Biochemist: This site poses a mixed chemical problem. Its strands offer backbone groups that need hydrogen bonds, and greasy side chains lie among polar and charged ones. How does a 93-residue minibinder satisfy them all? The target is a bacterial cupin type-2 domain-containing protein.

Target sequence: MSHPPSTGAKDLTVIEVNISPGQGHDFHKHPDQEEVIYCISGQVEQWLDTERKTLGPGDSVFIKADVVHASFNVGDADAQLLAILGPCVGDQGYELVDVADQAPWKDLR

Starting binder: MSERERLREIALMRRIAERLRVEFEREVNENPDNARKIFLKYAYEYIVELKKTGLSARDKTELLLAVLKDRIAYLKRRLGPDFKVIRKRITIR

A model of the two together, with the target as the first chain:
């Protein structure tokens, strides 16, 4: 009998993200994880693939696995986001593939 | 928004949270191997309902965090040691 695949399969990663004005998390993706990003405070330019919108407090996005995304603080104050990813992948609870240097994302900002 | 209107919207959102909690728990029981996908689905559905209200961002956040906490507690009870939450804090400066 196989042990339940409890290593990551049923687990959640919850990340509190704080972003200083003018900073951001550049274009990346999570190949096997879905993600909800909820804006607690601030003004965040949120990209999904090549499209963008601004998240203010109370706004959110749902990000399917393997969809490239980025978050940039376009406000004057710190931005605070809540990111919830699942399943957990690897020892850190998430897997990140940086694509900021790849077309088309390298050319969008 | 008046305090009376605010309290009515909070009460509405608590009723919605209870309805979604019942559905969430039912789906987890039917398919526990998908618990985290089901958690994300119902977290997002609640956020969508919060967005429809005129509540302040603070009220919306407080309501959301309470729901997430309750559902994480449910998953810990239902799934036991096979379920964990990895918490992280990341500061981008």
């Amino acid at each position: 009998m196989s042990h339940p695949p409890s290593t990551g399969a049923k687990d959640l990663t919850v990340i509190e993200v704080n972003i200083s004005p003018g900073q951001g998390h550049d274009f990346h993706k999570h190949p096997d994880q879905e993600e909800v990003i909820y804006c607690i405070s601030g003004q965040v330019e949120q990209w999904l693939d090549t499209e963008r919108k601004t998240l203010g407090p109370g706004d959110s996005v749902f990000i399917k696995a393997d969809v490239v995304h980025a978050s940039f603080n376009v406000g004057d104050a710190d931005a605070q986001l809540l990111a919830i990813l699942g399943p957990c992948v690897g020892d850190q609870g998430y897997e990140l593939v940086d694509v900021a240097d790849q077309a088309p994302w390298k050319d969008l900002r | 928004m008046s305090e009376r209107e605010r309290l009515r919207e909070i009460a509405l959102m608590r009723r919605i949270a209870e309805r979604l909690r019942v559905e969430f728990e039912r789906e987890v029981n039917e398919n526990p191997d998908n618990a985290r996908k089901i958690f994300l689905k119902y977290a997002y559905e609640y956020i969508v309902e919060l967005k429809k209200t005129g509540l302040s961002a603070r009220d919306k956040t407080e309501l959301l965090l309470a729901v997430l906490k309750d559902r994480i507690a449910y998953l810990k009870r239902r799934l036991g040691p096979d379920f964990k939450v990895i918490r992280k804090r990341i500061t981008i400066r």

Structural biologist: The binder lays its strand alongside target residues Leu12 to Ser20 and rests its second and third helices against the neighbouring surface. All structures and outcomes here are computed predictions, with no laboratory measurement behind them.

Biochemist: I'll call the best design so far the parent sequence. Binder Ala57, in the third helix, sits against target Pro57. Would A57L be expected to raise or lower binding?

Structural biologist: Lower it, most likely, so alanine stays. Leucine reaches target Ile40 as well, but binder Thr61 loses its contact with that residue. The extra bulk may unsettle the neighbouring packing.

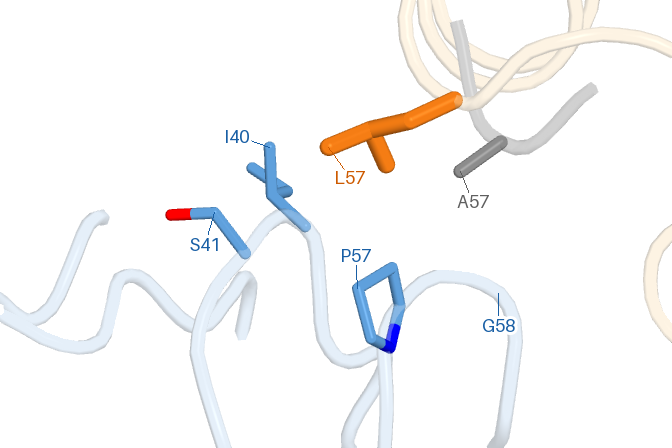
A57L near target Ile40 and Pro57, with the old side chain gray, the new one orange and target residues blue. Each close-up shows one of several predicted models, with close polar atoms joined by dashes; the text goes by what most predictions agree on, which may be fewer bonds.

Biochemist: Arg87, in the binder's strand, only grazes target Val14. Is R87Y a help, a hindrance or neither?

Structural biologist: A predicted help, and it enters the parent sequence. Tyrosine lies against target Val14, and binder Ile90 gains contact with target Tyr94. An aromatic ring probably covers the nonpolar valine better than a flexible, charged chain does.

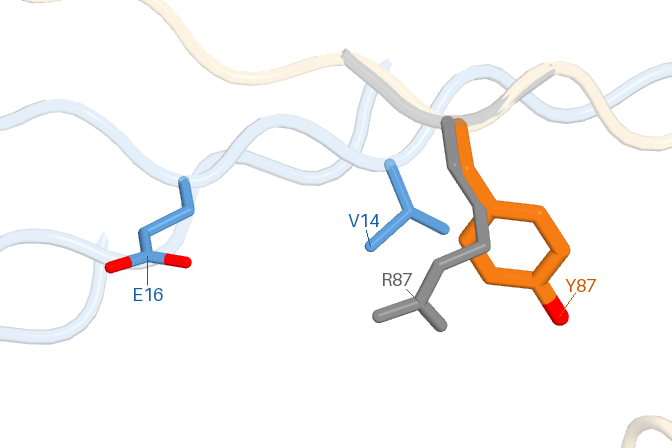
R87Y beside target Val14 and Glu16.

Biochemist: Binder Lys51, in the second helix, forms a salt bridge with target Asp59. True or false: K51L is predicted to bind less tightly than the parent sequence.

Structural biologist: True, by a wide margin, so lysine stays. Leucine merely skims target Gly58 to Ser60, and helix contacts with target Tyr38 and Ile40 are lost. The charge pair probably helps seat the helices.

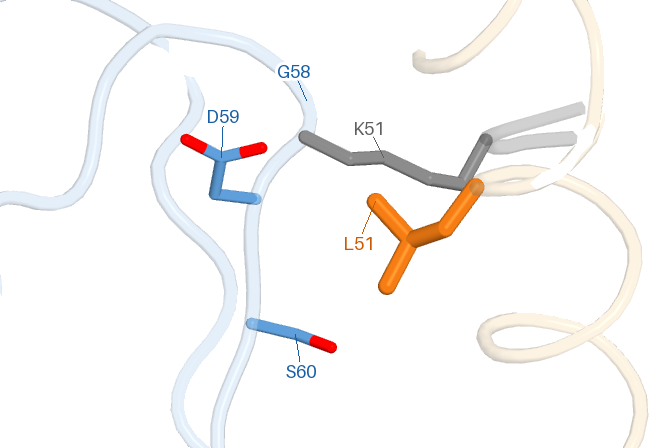
K51L with target Gly58, Asp59 and Ser60.

Biochemist: Binder Tyr87 now covers target Val14. Does Y87V improve complementarity?

Structural biologist: No, modelled binding worsens, and tyrosine stays. Valine generally suits strands, but it hardly reaches target Val14, which suggests that covering this residue is what helps.

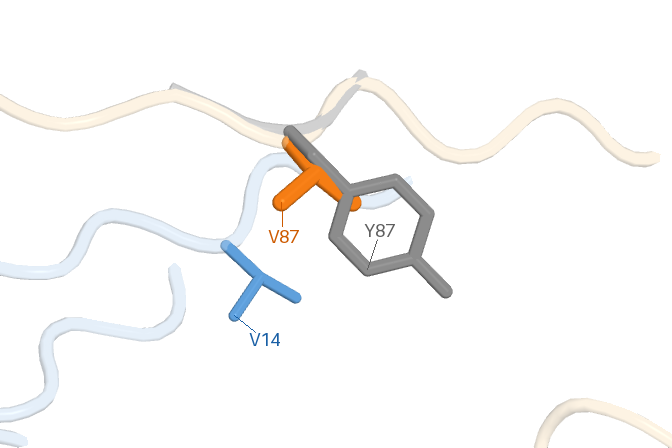
Y87V next to target Val14.

Biochemist: Ile90, in the binder's strand, touches target Ile15 and Tyr94 and pairs its backbone with target Glu16 and Asn18. Say we introduce I90Y. Gain, loss or no real change?

Structural biologist: A predicted loss, so isoleucine stays. Tyrosine keeps those contacts and adds a hydrogen bond to target Tyr94, while binder Arg36 loses target Asp11. The local contacts don't explain the decline.

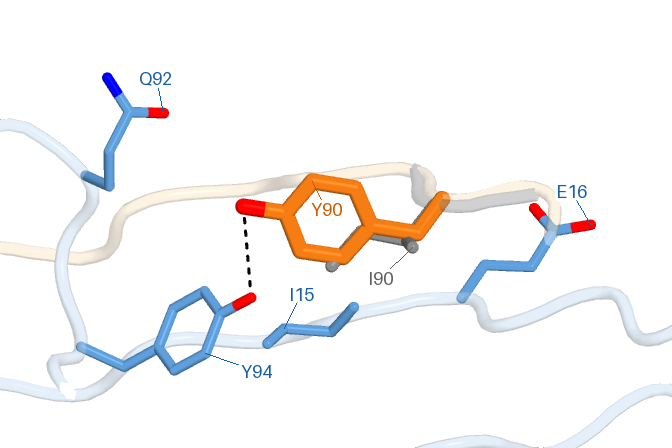
I90Y among target Ile15, Glu16, Gln92 and Tyr94.

Biochemist: Binder Leu68, in the third helix, lightly brushes target Leu82 and Ile84. Should we expect L68A to raise or lower binding?

Structural biologist: Lower it, most likely, and leucine is retained. Alanine has no persistent target contact, and binder Arg36 again loses target Asp11. Leucine may fill useful space or support the helices despite its light touch.

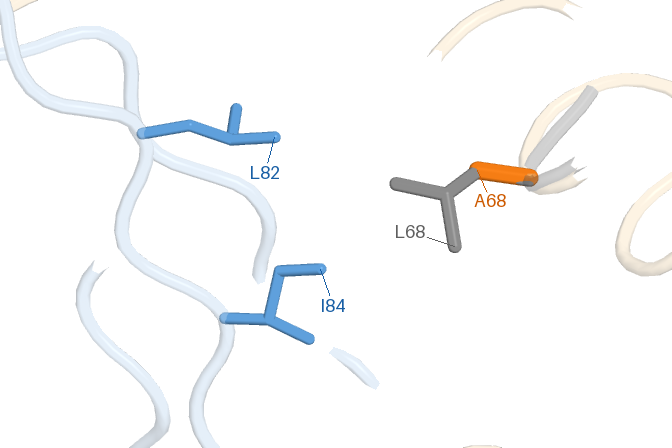
L68A facing target Leu82 and Ile84.

Biochemist: Lys84, in the binder's strand, lies against target Asp11 and pairs its backbone with target Leu12. What is your verdict on K84W?

Structural biologist: A hindrance to predicted binding, so lysine stays. The backbone pairing survives, but both this position and binder Arg36 lose target Asp11. A bulky, neutral ring is probably a poorer neighbour for that carboxylate than lysine.

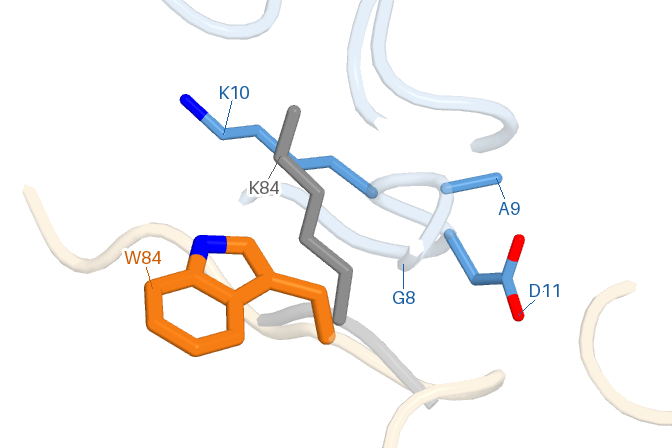
K84W alongside target Gly8 to Asp11.

Biochemist: Phe83, in the loop before the binder's strand, nestles against target Lys10 and Leu12. True or false: F83L weakens predicted binding.

Structural biologist: True, and greatly, so phenylalanine remains. Leucine keeps target Lys10 but loses Leu12. The ring seems to span both, perhaps anchoring the start of the strand.

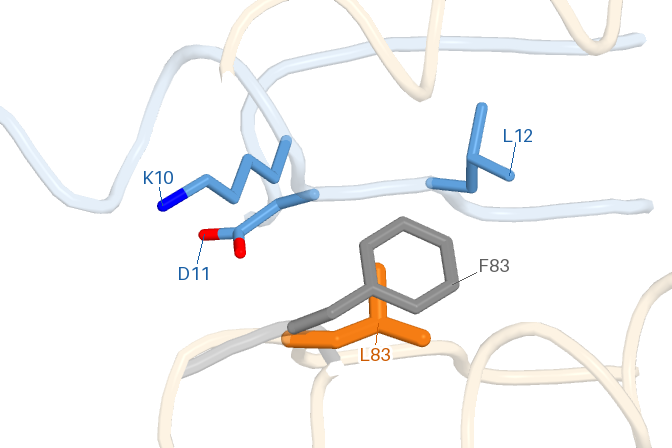
F83L with target Lys10, Asp11 and Leu12.

Biochemist: Binder Lys37, in the second helix, forms a salt bridge with target Glu34, and binder Tyr87 covers target Val14. Binder Ile92 touches target Ile19, Gly24 and His25 from the strand's end. Does K37H/Y87V/I92M improve the fit?

Structural biologist: Yes, predicted binding improves, and all three join the parent sequence. Histidine rests against target Glu34 and hydrogen-bonds to it, methionine adds target Val17, and valine largely gives up target Val14. Binder Tyr44 and Thr91 also gain target Ser60 and Asn18, respectively. Since Y87V alone is unfavorable, the benefit probably comes from one or both of the other mutations.

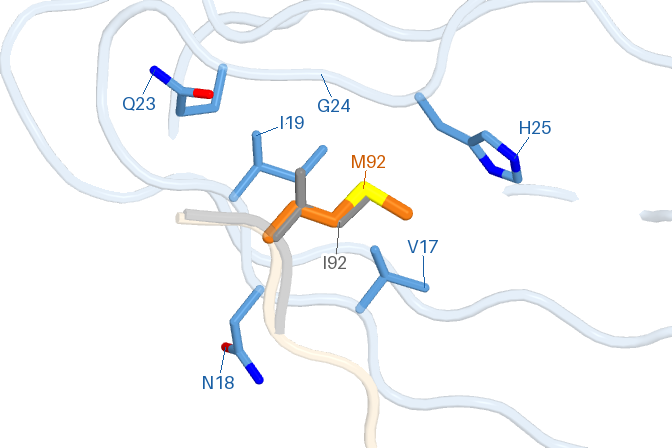
I92M among target Val17, Ile19, Gly24 and His25.

Biochemist: Binder Asp33, in a loop, now has no lasting target contact. In the binder's helices, Phe39 meets target Leu12 and Ile84, and Leu64 meets target Tyr38. With D33T/F39D/L64V, is there a gain, a loss or no real change?

Structural biologist: A large predicted loss, so none is kept. Threonine grazes target Ala9 and valine still meets target Tyr38, but aspartate loses target Ile84 and scarcely reaches Leu12. Putting a charge in that greasy patch is a plausible cause, though this variant doesn't isolate it.

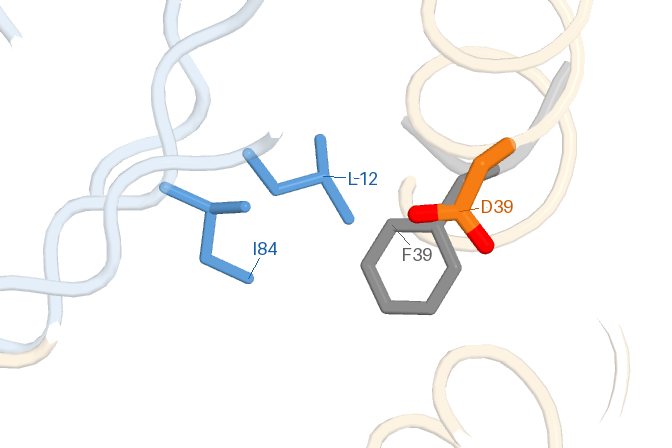
F39D near target Leu12 and Ile84.

Biochemist: Binder Ile90 still touches target Ile15 and Tyr94. Would I90R be expected to raise or lower binding?

Structural biologist: Neither; it likely leaves binding about the same, and isoleucine stays. Arginine keeps the backbone pairing and target Ile15, and hydrogen-bonds to target His25 and Tyr94. Those bonds may offset the packing lost against that tyrosine and between binder Thr91 and target Asn18.

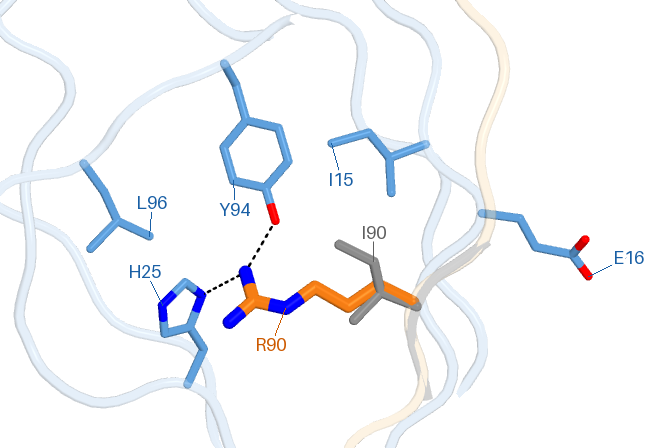
I90R with target Ile15, His25 and Tyr94.

Biochemist: Binder Ile47, in the second helix, contacts target Tyr38 and Ser60. Does I47V help, hinder or do neither?

Structural biologist: It hinders predicted binding severely and is dropped. Valine keeps target Tyr38 but loses Ser60. Engaging that serine may matter, although the effect is striking for the removal of one carbon.

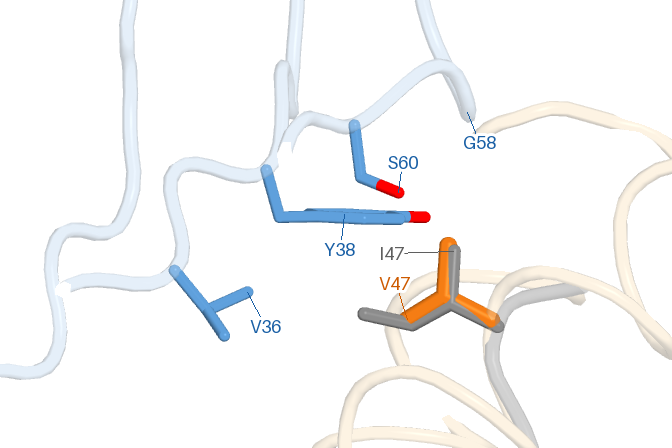
I47V near target Val36, Tyr38 and Ser60.

Biochemist: In the binder's helices, Tyr44 lies across target Val36, Ser60, Val61 and Phe62, and Leu65 skims target Leu82. Binder Met92 touches target Val17, Ile19, Gly24 and His25. True or false: Y44L/L65M/M92F is expected to bind less tightly.

Structural biologist: True, so the parent sequence stands. Binder positions 65 and 92 keep their contacts, but Leu44 retains only target Val36, and binder Thr61 loses its hydrogen bond to target Tyr38. Losing the broad ring may be responsible, but the mutations can't be separated here.

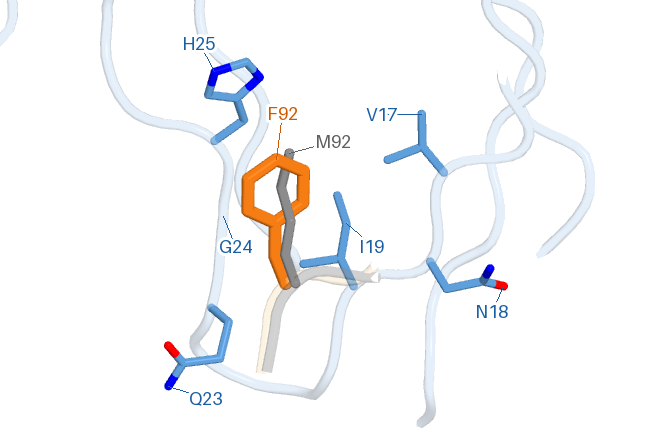
M92F among target Val17, Ile19, Gly24 and His25.

Biochemist: Back to binder Ile90, against target Ile15 and Tyr94. Does I90N improve complementarity?

Structural biologist: No, computed binding worsens, and isoleucine stays. Asparagine keeps target Ile15 but trades packing against target Tyr94 for a hydrogen bond, while binder Met92 loses target Val17. Tyrosine, arginine and asparagine all make that bond without beating isoleucine, so it appears to offer little.

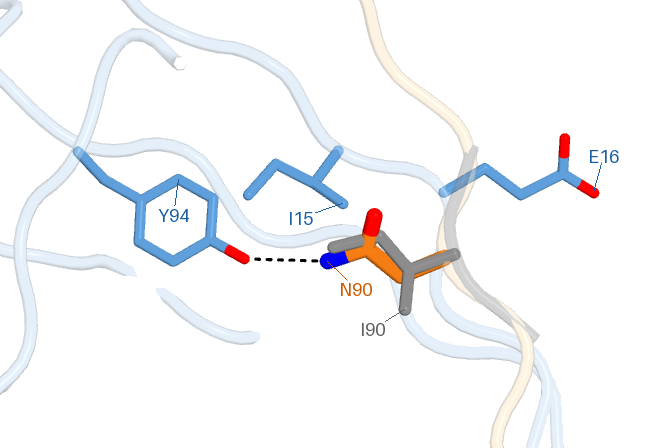
I90N beside target Ile15, Glu16 and Tyr94.

Biochemist: Binder Tyr44 covers target Val36 and Ser60 to Phe62. Along the binder's strand, Ile86 touches target Thr13 and Cys88, and Lys88 touches target Ile15, Tyr94 and Gln92, hydrogen-bonding to the glutamine. Suppose we make Y44F/I86V/K88M. Gain, loss or no real change?

Structural biologist: A large loss in predicted binding, so none carries forward. Most contacts persist, but the new methionine loses target Gln92, and binder Met92 loses target Val17. The missing hydrogen bond may contribute, though no single mutation can be blamed.

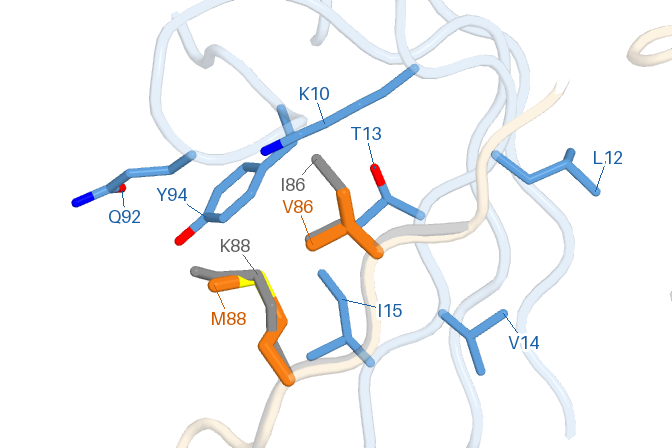
K88M and I86V with target Thr13, Ile15, Gln92 and Tyr94.

Biochemist: Besides touching target Thr13 and Cys88, binder Ile86 pairs its backbone with target Leu12 and Val14. Would I86T raise or lower expected binding?

Structural biologist: Lower it, most likely, so isoleucine remains. Threonine preserves everything except the contact with target Cys88. A smaller, polar side chain probably suits that fairly nonpolar neighbour less well.

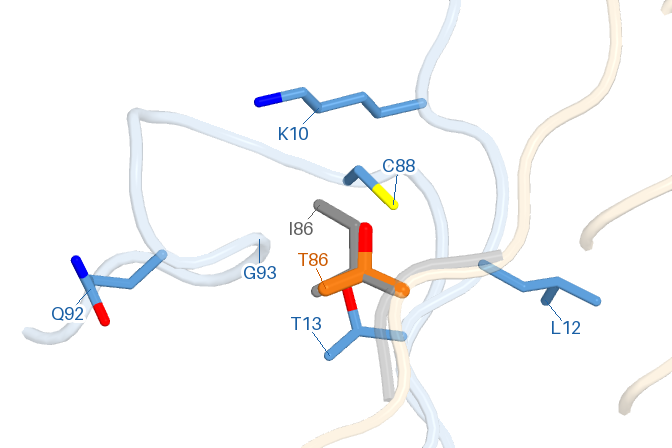
I86T near target Leu12, Thr13 and Cys88.

Biochemist: Binder Ile47 still rests against target Tyr38 and Ser60. Is I47T a help, a hindrance or neither?

Structural biologist: A predicted help, and it joins the parent sequence. Threonine keeps both contacts and hydrogen-bonds to target Ser60. Binder Leu68 also settles against target Ile84, but that happens with I47V too. Since the similarly sized valine fares so poorly, the hydroxyl's bond is the likely advantage.

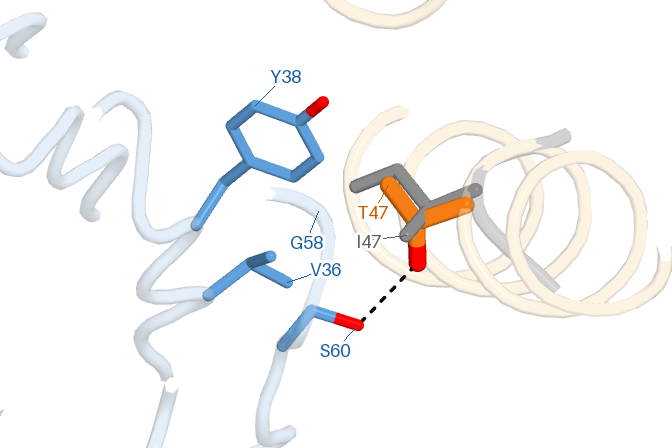
I47T near target Val36, Tyr38 and Ser60.

Biochemist: Arg93, at the binder's tail, only brushes target Ser20 and Gln23. True or false: R93L is predicted to bind less tightly.

Structural biologist: False; modelled binding is roughly equal, and arginine stays. Leucine makes the same glancing contacts, so this side chain probably contributes little.

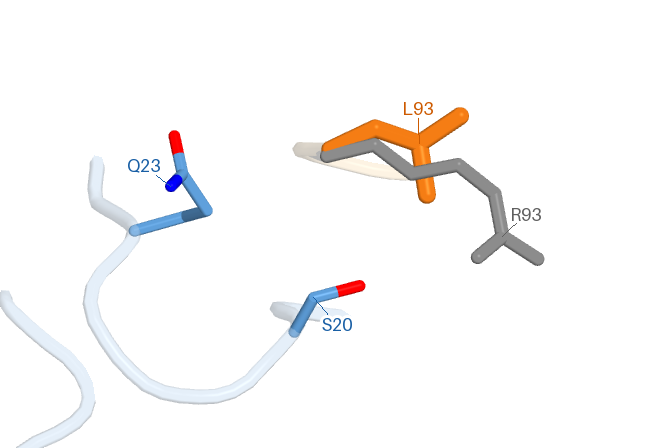
R93L beside target Ser20 and Gln23.

Biochemist: Binder Arg36, in the second helix, leans on target loop residues Ala9, Gly86 and Pro87. Does R36K improve the fit?

Structural biologist: No, predicted binding is essentially unchanged, so arginine remains. Lysine loses only target Ala9, while binder Met92 picks up target Gly24. Either long, positive side chain seems adequate.

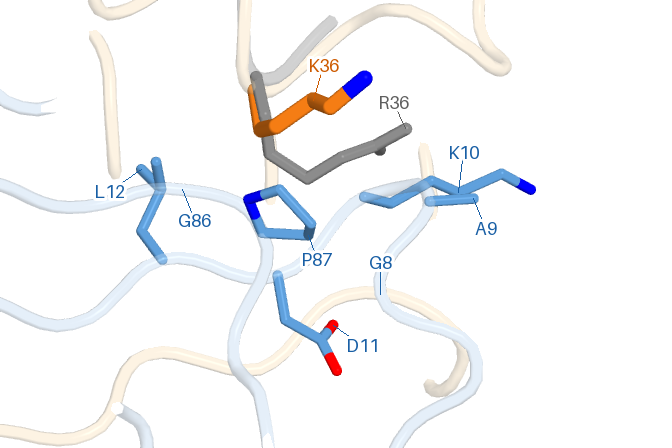
R36K with target Ala9, Gly86 and Pro87.

Biochemist: Which design comes out best overall?

Structural biologist: The one carrying K37H/I47T/R87V/I92M relative to the starting binder, which it far surpasses in predicted binding.

Its sequence is: MSERERLREIALMRRIAERLRVEFEREVNENPDNARHIFLKYAYEYTVELKKTGLSARDKTELLLAVLKDRIAYLKRRLGPDFKVIVKRITMR

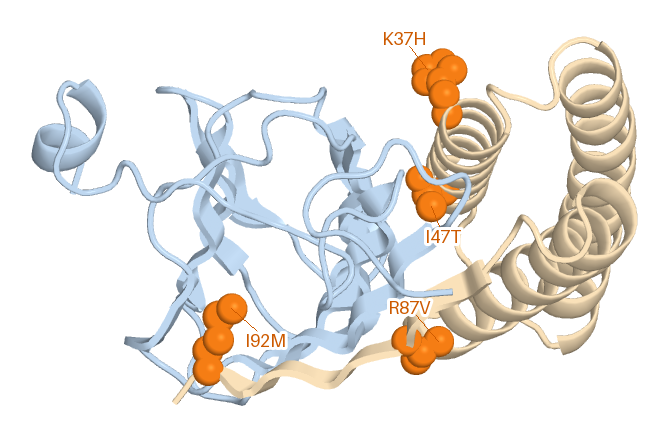
The whole final complex, with the target pale blue, the binder pale orange and side chains that differ from the start as orange spheres.

Biochemist: So what does this target want from a binder?

Structural biologist: The predictions favor a strand paired with the target backbone from Leu12 to Ser20, preceded by binder Phe83 over target Lys10 and Leu12. Along that strand, they favor isoleucine at 86 and 90, though arginine is tolerated at 90, and lysine at 84 beside target Asp11. Binder Lys88 and Met92 look useful, on evidence from combined mutations only. Tyrosine at binder position 87 beats valine in isolation, even though the best design carries valine.

On the helices, they favor polar groups with partners: binder Lys51 for target Asp59, binder Thr47 for target Ser60, and possibly binder His37 for target Glu34. Around these, binder Leu68 and probably the rings of Phe39 and Tyr44 supply nonpolar cover. Binder positions 36 and 93 allow some freedom.

They argue against extra bulk at binder positions 57, 84 and 90, small polar residues at 86 and 90, trimming at 68 or 83, valine at 47, losing the charge at 51 and, tentatively, adding one at 39. An extra contact or hydrogen bond does not by itself ensure better predicted binding, so judge each alongside the packing it preserves or displaces.